# Side-chain swaps in a minibinder for a coral thioesterase

The target is acyl-coenzyme A thioesterase 13 from Scleractinia: MAAVLQKVRQFLMASVTAKGFDRLANKIELLSMVEGKASFKMKVDESHQNGMGNLHGGMTATLVDMLTTAVVYTKPPHLPGVSVDMSISYLRPAAVGEEITINAEVIKMGRTLVFTAAELLNKDGKLVAKASHTKFIGQGQPAAVIE

The starting design is a 94-residue minibinder: MKESVTKDDIERTANITRDKRGNVVAFAEVDVTVDGRLAKLVLFGMQPPDAEEPEGVTADLEITKDDGEKVVISQPMPPELRDDFVAEIKKAAA

Predicted structure:
């Protein structure tokens, strides 16, 4: 777990030190992690907002993509995979200044397909969004992609 | 808990490397006791090549549950521990 934790921390740091689009994720903090499941938090700021002053749906999709990928990586054979599909239901707004919790987990780990889920919760524990993400981990996946 | 993680503990356990972008990447594991249970305190930090200070300096506690599951929980980092770990990173970045 410690070596996997190092890679997850490096992955999150790449977002923090990026100058382009990836910088949008610079406020993500890991709360807890087990093999196949993790919780994160992020304060919504102006860089994440839509035209209404709320968390942009595109930023939600970015969080789902990144964080379910990190959770897939926590399970052997520690491959991040490539996205097959992603589905997101947007249920409640989250305003600039609010802290959201992101829970991500592997639902099923097949030999070539990994099924994951994520949920975003507001400060009151109510769903902001609910998502699924299917990834391909079959032949040819580079082992170091999570950088 | 082994709350008195020392500078020597950090120096002995730290693994410090450079990544493809030239960042100094530091990782240390120190065995501790929490509520009578063996655990690992895991330190992480990274210093970009033109930066004066490390970034993303964090502490995590890895606990092994009775069923063998390993749980990682983010921890507040005491200032003295942070300063000792930061010193190791900056030494390697010099």
């Amino acid at each position: 777990m410690a070596a996997v934790l190092q890679k997850v921390r490096q992955f999150l740091m790449a977002s923090v030190t990026a100058k382009g689009f990836d910088r949008l994720a610079n406020k993500i903090e890991l709360l807890s992690m087990v093999e196949g499941k993790a919780s994160f938090k992020m304060k919504v700021d102006e860089s994440h907002q839509n035209g209404m002053g709320n968390l942009h749906g595109g930023m939600t999709a970015t969080l789902v993509d990144m964080l379910t990928t990190a959770v897939v990586y926590t399970k052997p054979p520690h491959l991040p995979g490539v996205s097959v599909d992603m589905s997101i239901s947007y249920l409640r707004p989250a305003a600039v200044g609010e802290e959201i919790t992101i829970n991500a987990e592997v639902i099923k780990m097949g030999r070539t397909l990994v099924f994951t889920a994520a949920e975003l919760l507001n400060k009151d524990g109510k769903l902001v969004a609910k998502a699924s993400h299917t990834k391909f981990i079959g032949q040819g996946q580079p082992a170091a992609v999570i950088e | 808990m082994k709350e008195s993680v020392t500078k020597d503990d950090i120096e002995r356990t730290a693994n410090i490397t450079r990544d493809k972008r030239g960042n100094v990447v530091a990782f240390a594991e120190v065995d501790v006791t929490v509520d009578g249970r063996l655990a690992k305190l895991v330190l992480f930090g990274m210093q970009p090549p033109d930066a004066e200070e490390p970034e993303g300096v964090t502490a995590d506690l890895e606990i092994t549950k009775d069923d063998g599951e390993k749980v990682v929980i983010s921890q507040p980092m005491p200032p003295e521990l942070r300063d000792d770990f930061v010193a190791e990173i900056k030494k390697a970045a010099a």

The site combines the target's N-terminal helix, including A2, L5, R9 and M13, with a strand running from L30 to V34. The binder lays a sheet across the helix and pairs its fifth strand with the target's strand through backbone hydrogen bonds.

All structures and outcomes here are computed, not measured, with each effect judged by comparing predicted interfaces. Every variant makes one swap in the best design so far and is ranked against it.

## R to K at position 21

Problem: What does trading R for K do in this binder loop?

Solution: The variant ranks lower and is set aside. Both side chains are positive, and neither keeps a steady contact with the target, so the contacts don't explain the drop.

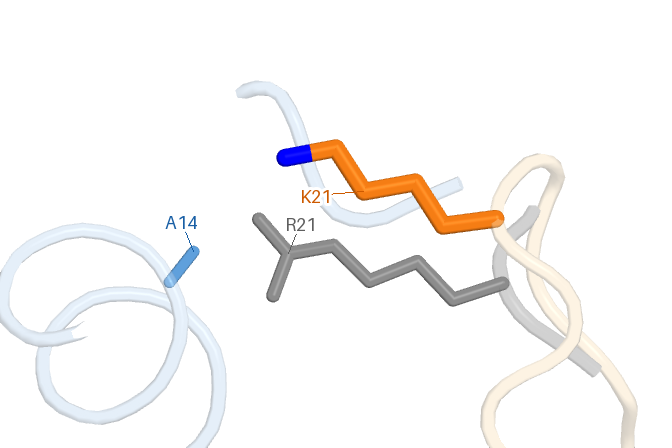
R to K at binder position 21 near target A14, with the old side chain in gray, the new one in orange and the target in blue. Only one of the repeated predictions is pictured each time, with dashes for its possible hydrogen bonds; the text goes by what most predictions agree on, which may be fewer bonds.

## S to A at position 74

Problem: What happens when the binder's fifth strand loses a hydroxyl?

Solution: Computed binding goes up, and A74 is carried forward. Like serine, alanine rests against target L31 and shares a backbone hydrogen bond with it. With the contacts unchanged, a plausible reason is that a small nonpolar group suits the leucine better than a polar one.

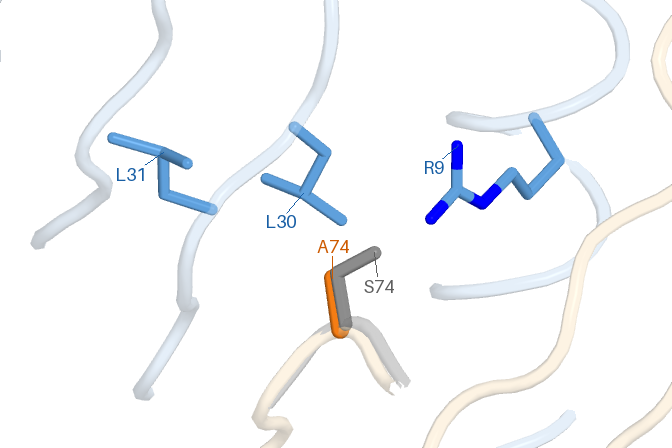
S to A at binder position 74, with target R9, L30 and L31.

## F to Q at position 27

Problem: How does a polar amide compare with a ring on the second strand?

Solution: The swap is predicted to be tolerated but brings no gain, so F27 stays. The ring lies against target A2 and Q6. Glutamine still touches Q6 and hydrogen-bonds to the backbone of A2, which may offset the lost nonpolar contact.

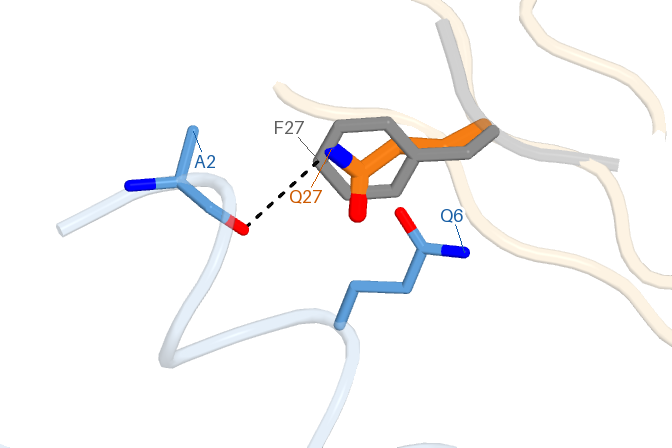
F to Q at binder position 27, with target A2 and Q6.

## V to W at position 42

Problem: What does a much larger side chain do on the third strand?

Solution: The ranking hardly moves, and V42 remains. Valine touches target L5, while tryptophan reaches A2 as well. Binder F27 gains contact with L5 and binder K20 with target E147, but binder E62 loses its hydrogen bond to the A2 backbone. The gains and the loss may cancel.

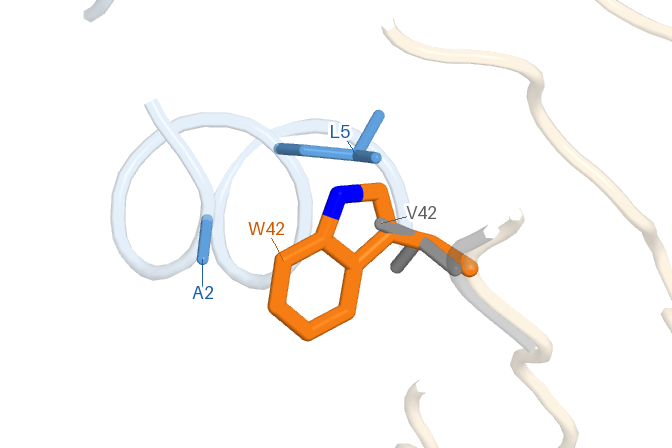
V to W at binder position 42, with target A2 and L5.

## A to K at position 74

Problem: How does the design respond to a long, positive side chain here?

Solution: It ranks far worse, and A74 stays. Alanine sits against target L31, but with lysine the complex cannot be modelled reliably. The side chain probably crowds the paired strands, and its charge may be unwelcome near target R9.

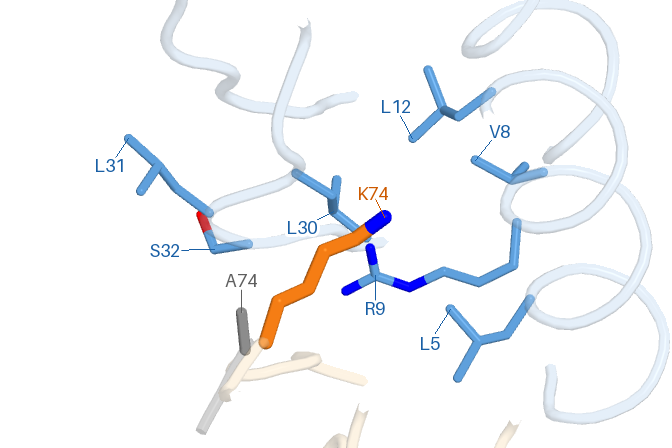
A to K at binder position 74, laid onto the earlier design's pose, with target residues including R9, L30 and L31.

## V to R at position 72

Problem: What comes of arginine two residues earlier on the same strand?

Solution: The swap is predicted to be severely damaging and is dropped. V72 nestles among target M1, L5 and M33 and makes a backbone hydrogen bond with M33. Arginine yields no trustworthy binding arrangement, likely because a large, charged group fits poorly among those nonpolar residues.

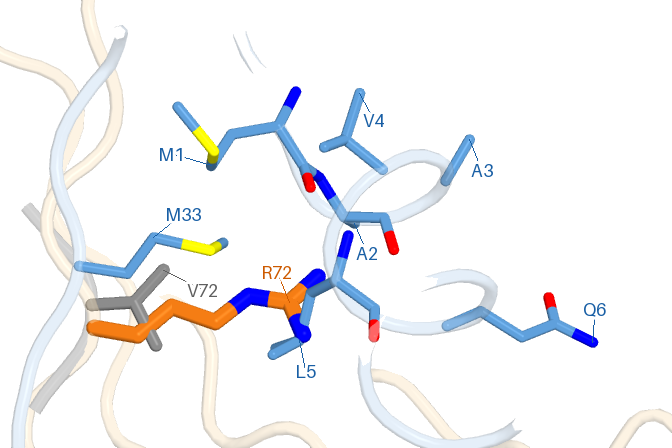
V to R at binder position 72, laid onto the earlier design's pose, with target residues including M1, L5 and M33.

## E to Y at position 62

Problem: How does an aromatic ring fare in place of an acid on the fourth strand?

Solution: Computed binding goes down, so E62 stays. Glutamate touches target M1 and hydrogen-bonds to the A2 backbone. Tyrosine keeps only the M1 contact, and binder V72 loses touch with M1. The ring seems to give up interactions without replacing them.

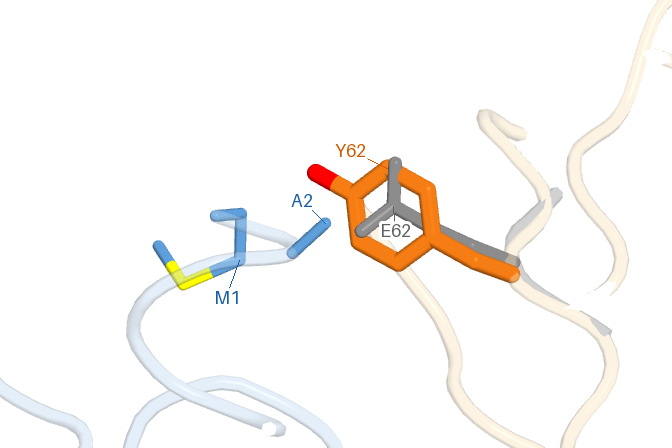
E to Y at binder position 62, with target M1 and A2.

## E to I at position 62

Problem: What about a branched, nonpolar residue at the same spot?

Solution: This variant ranks higher and becomes the best design so far. Isoleucine also gives up the hydrogen bond, but it meets target M1, A2 and L5. Set beside tyrosine, this suggests the bond is dispensable when a compact side chain fits the nonpolar start of the helix.

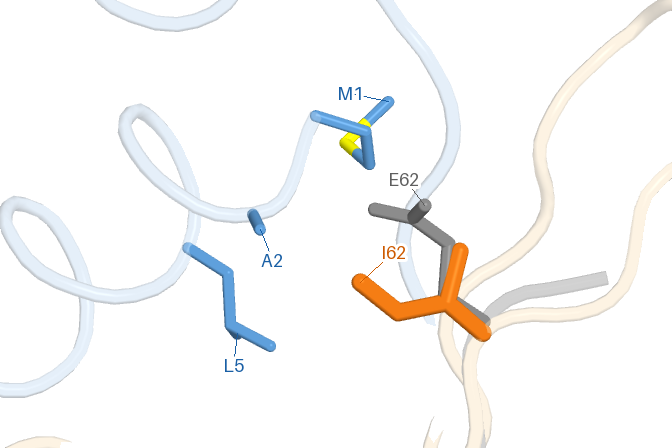
E to I at binder position 62, with target M1, A2 and L5.

## A to R at position 74

Problem: With I62 in place, what does arginine do at position 74?

Solution: Computed binding falls sharply, and A74 is retained. Alanine's pairing with target L31 gives way to a complex too uncertain to interpret. Lysine behaves the same way, which points to size, positive charge or both as the obstacle.

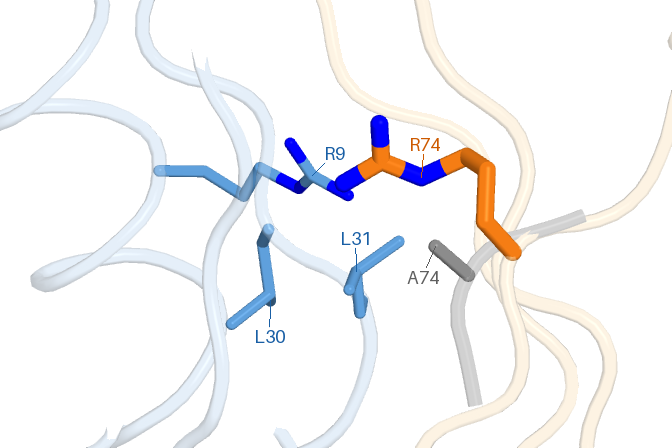
A to R at binder position 74, laid onto the earlier design's pose, with target R9, L30 and L31.

## V to I at position 71

Problem: Does one extra carbon on the fifth strand matter?

Solution: The variant ranks about level, so V71 remains. Both residues lean on target V34. Each is branched and well suited to a strand, and the added carbon finds no new partner.

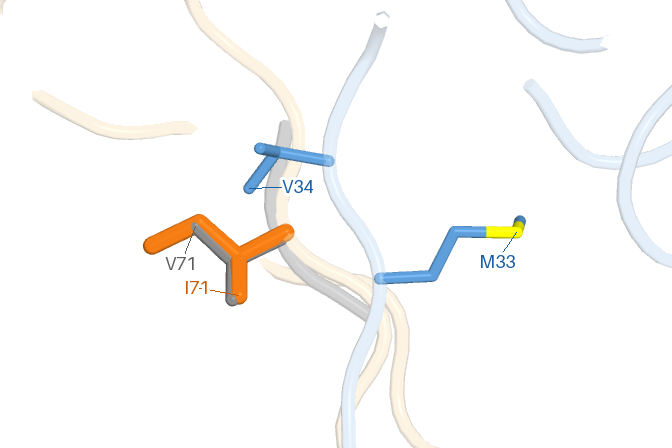
V to I at binder position 71, with target M33 and V34.

## K to A at position 20

Problem: What is the effect of trimming this loop lysine?

Solution: Computed binding is essentially unchanged, and K20 stays. Lysine forms a salt bridge with E147 at the target's C-terminus, while alanine has no lasting partner. The bridge apparently adds little, perhaps because chain ends tend to be mobile and exposed to water.

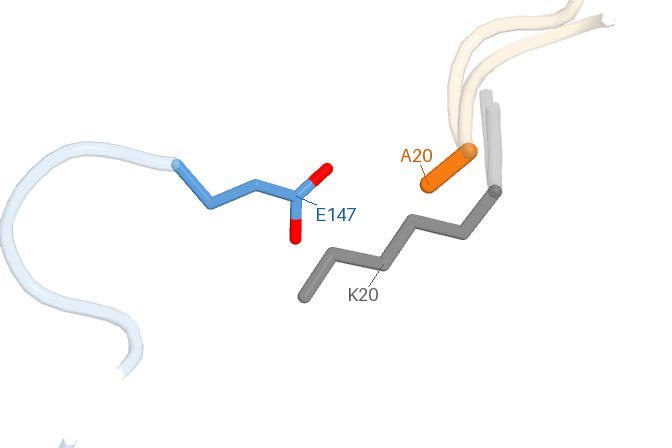
K to A at binder position 20, with target E147.

## M to F at position 46

Problem: How does a rigid ring compare with a flexible chain on the third strand?

Solution: The swap is predicted to be advantageous, and F46 is carried forward. In the best design so far, methionine touches only target M13. Phenylalanine covers M13, A14 and T17, although binder I62 loses contact with L5. The broad ring probably buries more of this largely nonpolar stretch of helix.

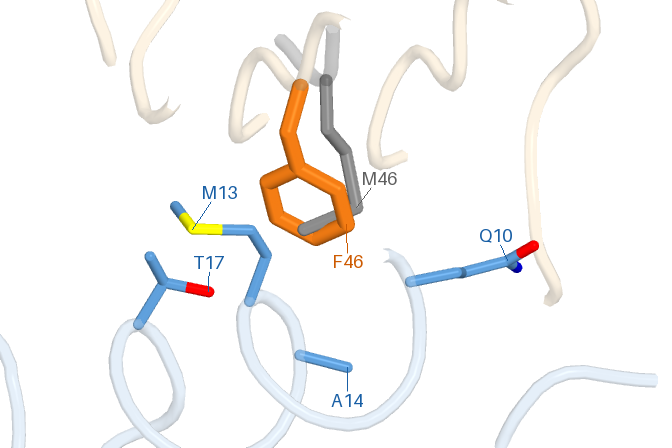
M to F at binder position 46, with target Q10, M13, A14 and T17.

## E to L at position 29

Problem: What happens when an acid on the second strand becomes leucine?

Solution: The design ranks worse, so E29 stays. Either residue touches target A2, but contacts shift elsewhere. Binder V25 moves from Q10 to M13, F46 trades A14 for V16, P48 loses T17, and I62 regains L5. The sheet may sit less favorably on the helix, though no single change clearly explains the result.

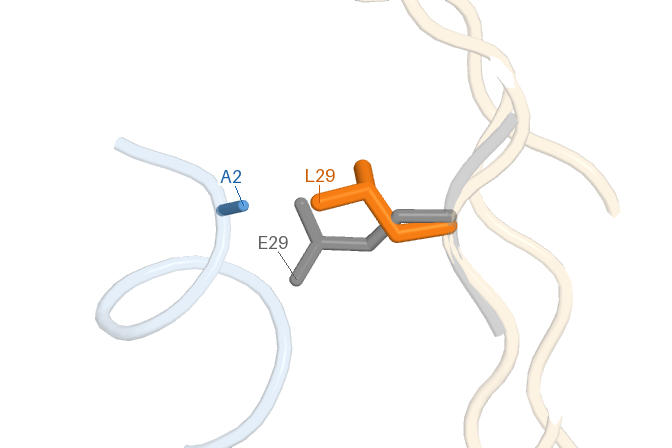
E to L at binder position 29, with target A2.

## V to F at position 72

Problem: How does a larger but still nonpolar residue fare here?

Solution: The variant ranks far lower and is discarded. Phenylalanine keeps target L5 and M33 and adds L30 and S32, but loses M1 and the backbone hydrogen bond to M33. Binder A74 loses its bond and contact with L31, and binder E69 leaves V34, while K20 gains a contact with E147. The ring seems to pry the paired strands apart, so bulk may explain the arginine result too.

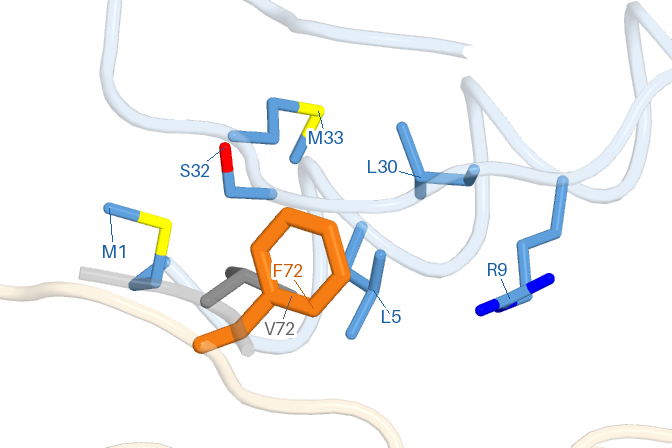
V to F at binder position 72, with target residues including L5, L30, S32 and M33.

## F to L at position 27

Problem: What changes when this ring becomes a smaller nonpolar side chain?

Solution: The swap is predicted to be neutral, and F27 remains. Leucine touches the same target residues, A2 and Q6. Binder V25 and F44 pick up Q6, and binder R21 reaches target V145, without moving the ranking. As with glutamine, the ring appears replaceable.

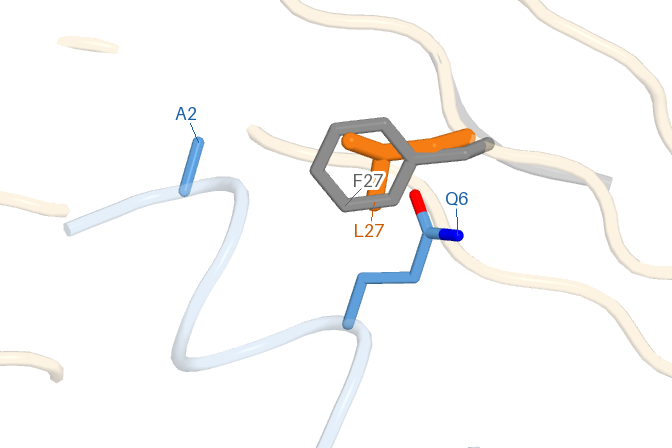
F to L at binder position 27, with target A2 and Q6.

## What this target wants

The best design overall carries S to A at position 74, E to I at position 62 and M to F at position 46. It ranks far higher than the start, and its interface is predicted with confidence.

Its sequence is: MKESVTKDDIERTANITRDKRGNVVAFAEVDVTVDGRLAKLVLFGFQPPDAEEPEGVTADLIITKDDGEKVVIAQPMPPELRDDFVAEIKKAAA

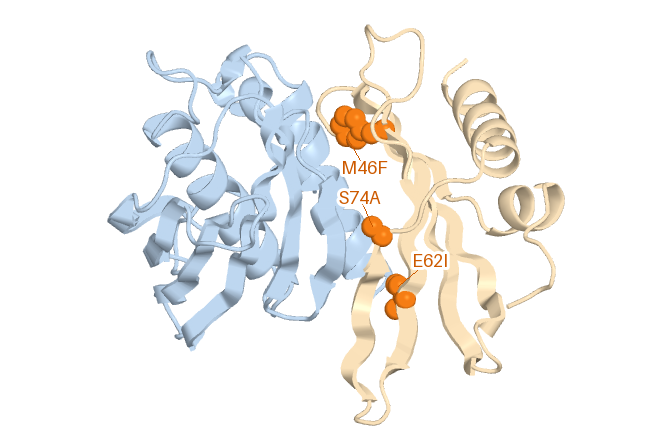
The final complex, with the target in pale blue, the binder in pale orange and the side chains that differ from the start as orange spheres.

The predictions favor intact strand pairing, with binder V72 bonded to target M33 and binder A74 to target L31. Along the helix, they favor a compact nonpolar residue at binder position 62, beside M1 and A2, and an aromatic ring at 46, over M13, A14 and T17. Binder F44 also covers the helix, while T58 and D60 give target R9 a hydrogen bond and a salt bridge, though these three go untested.

Binder positions 20, 27, 42 and 71 tolerate the swaps tried, whereas R21 and E29 rank above their replacements. The predictions argue against tyrosine at 62 and, most strongly, against bulky or positively charged side chains at 72 and 74, where a compact valine and a small alanine fare best.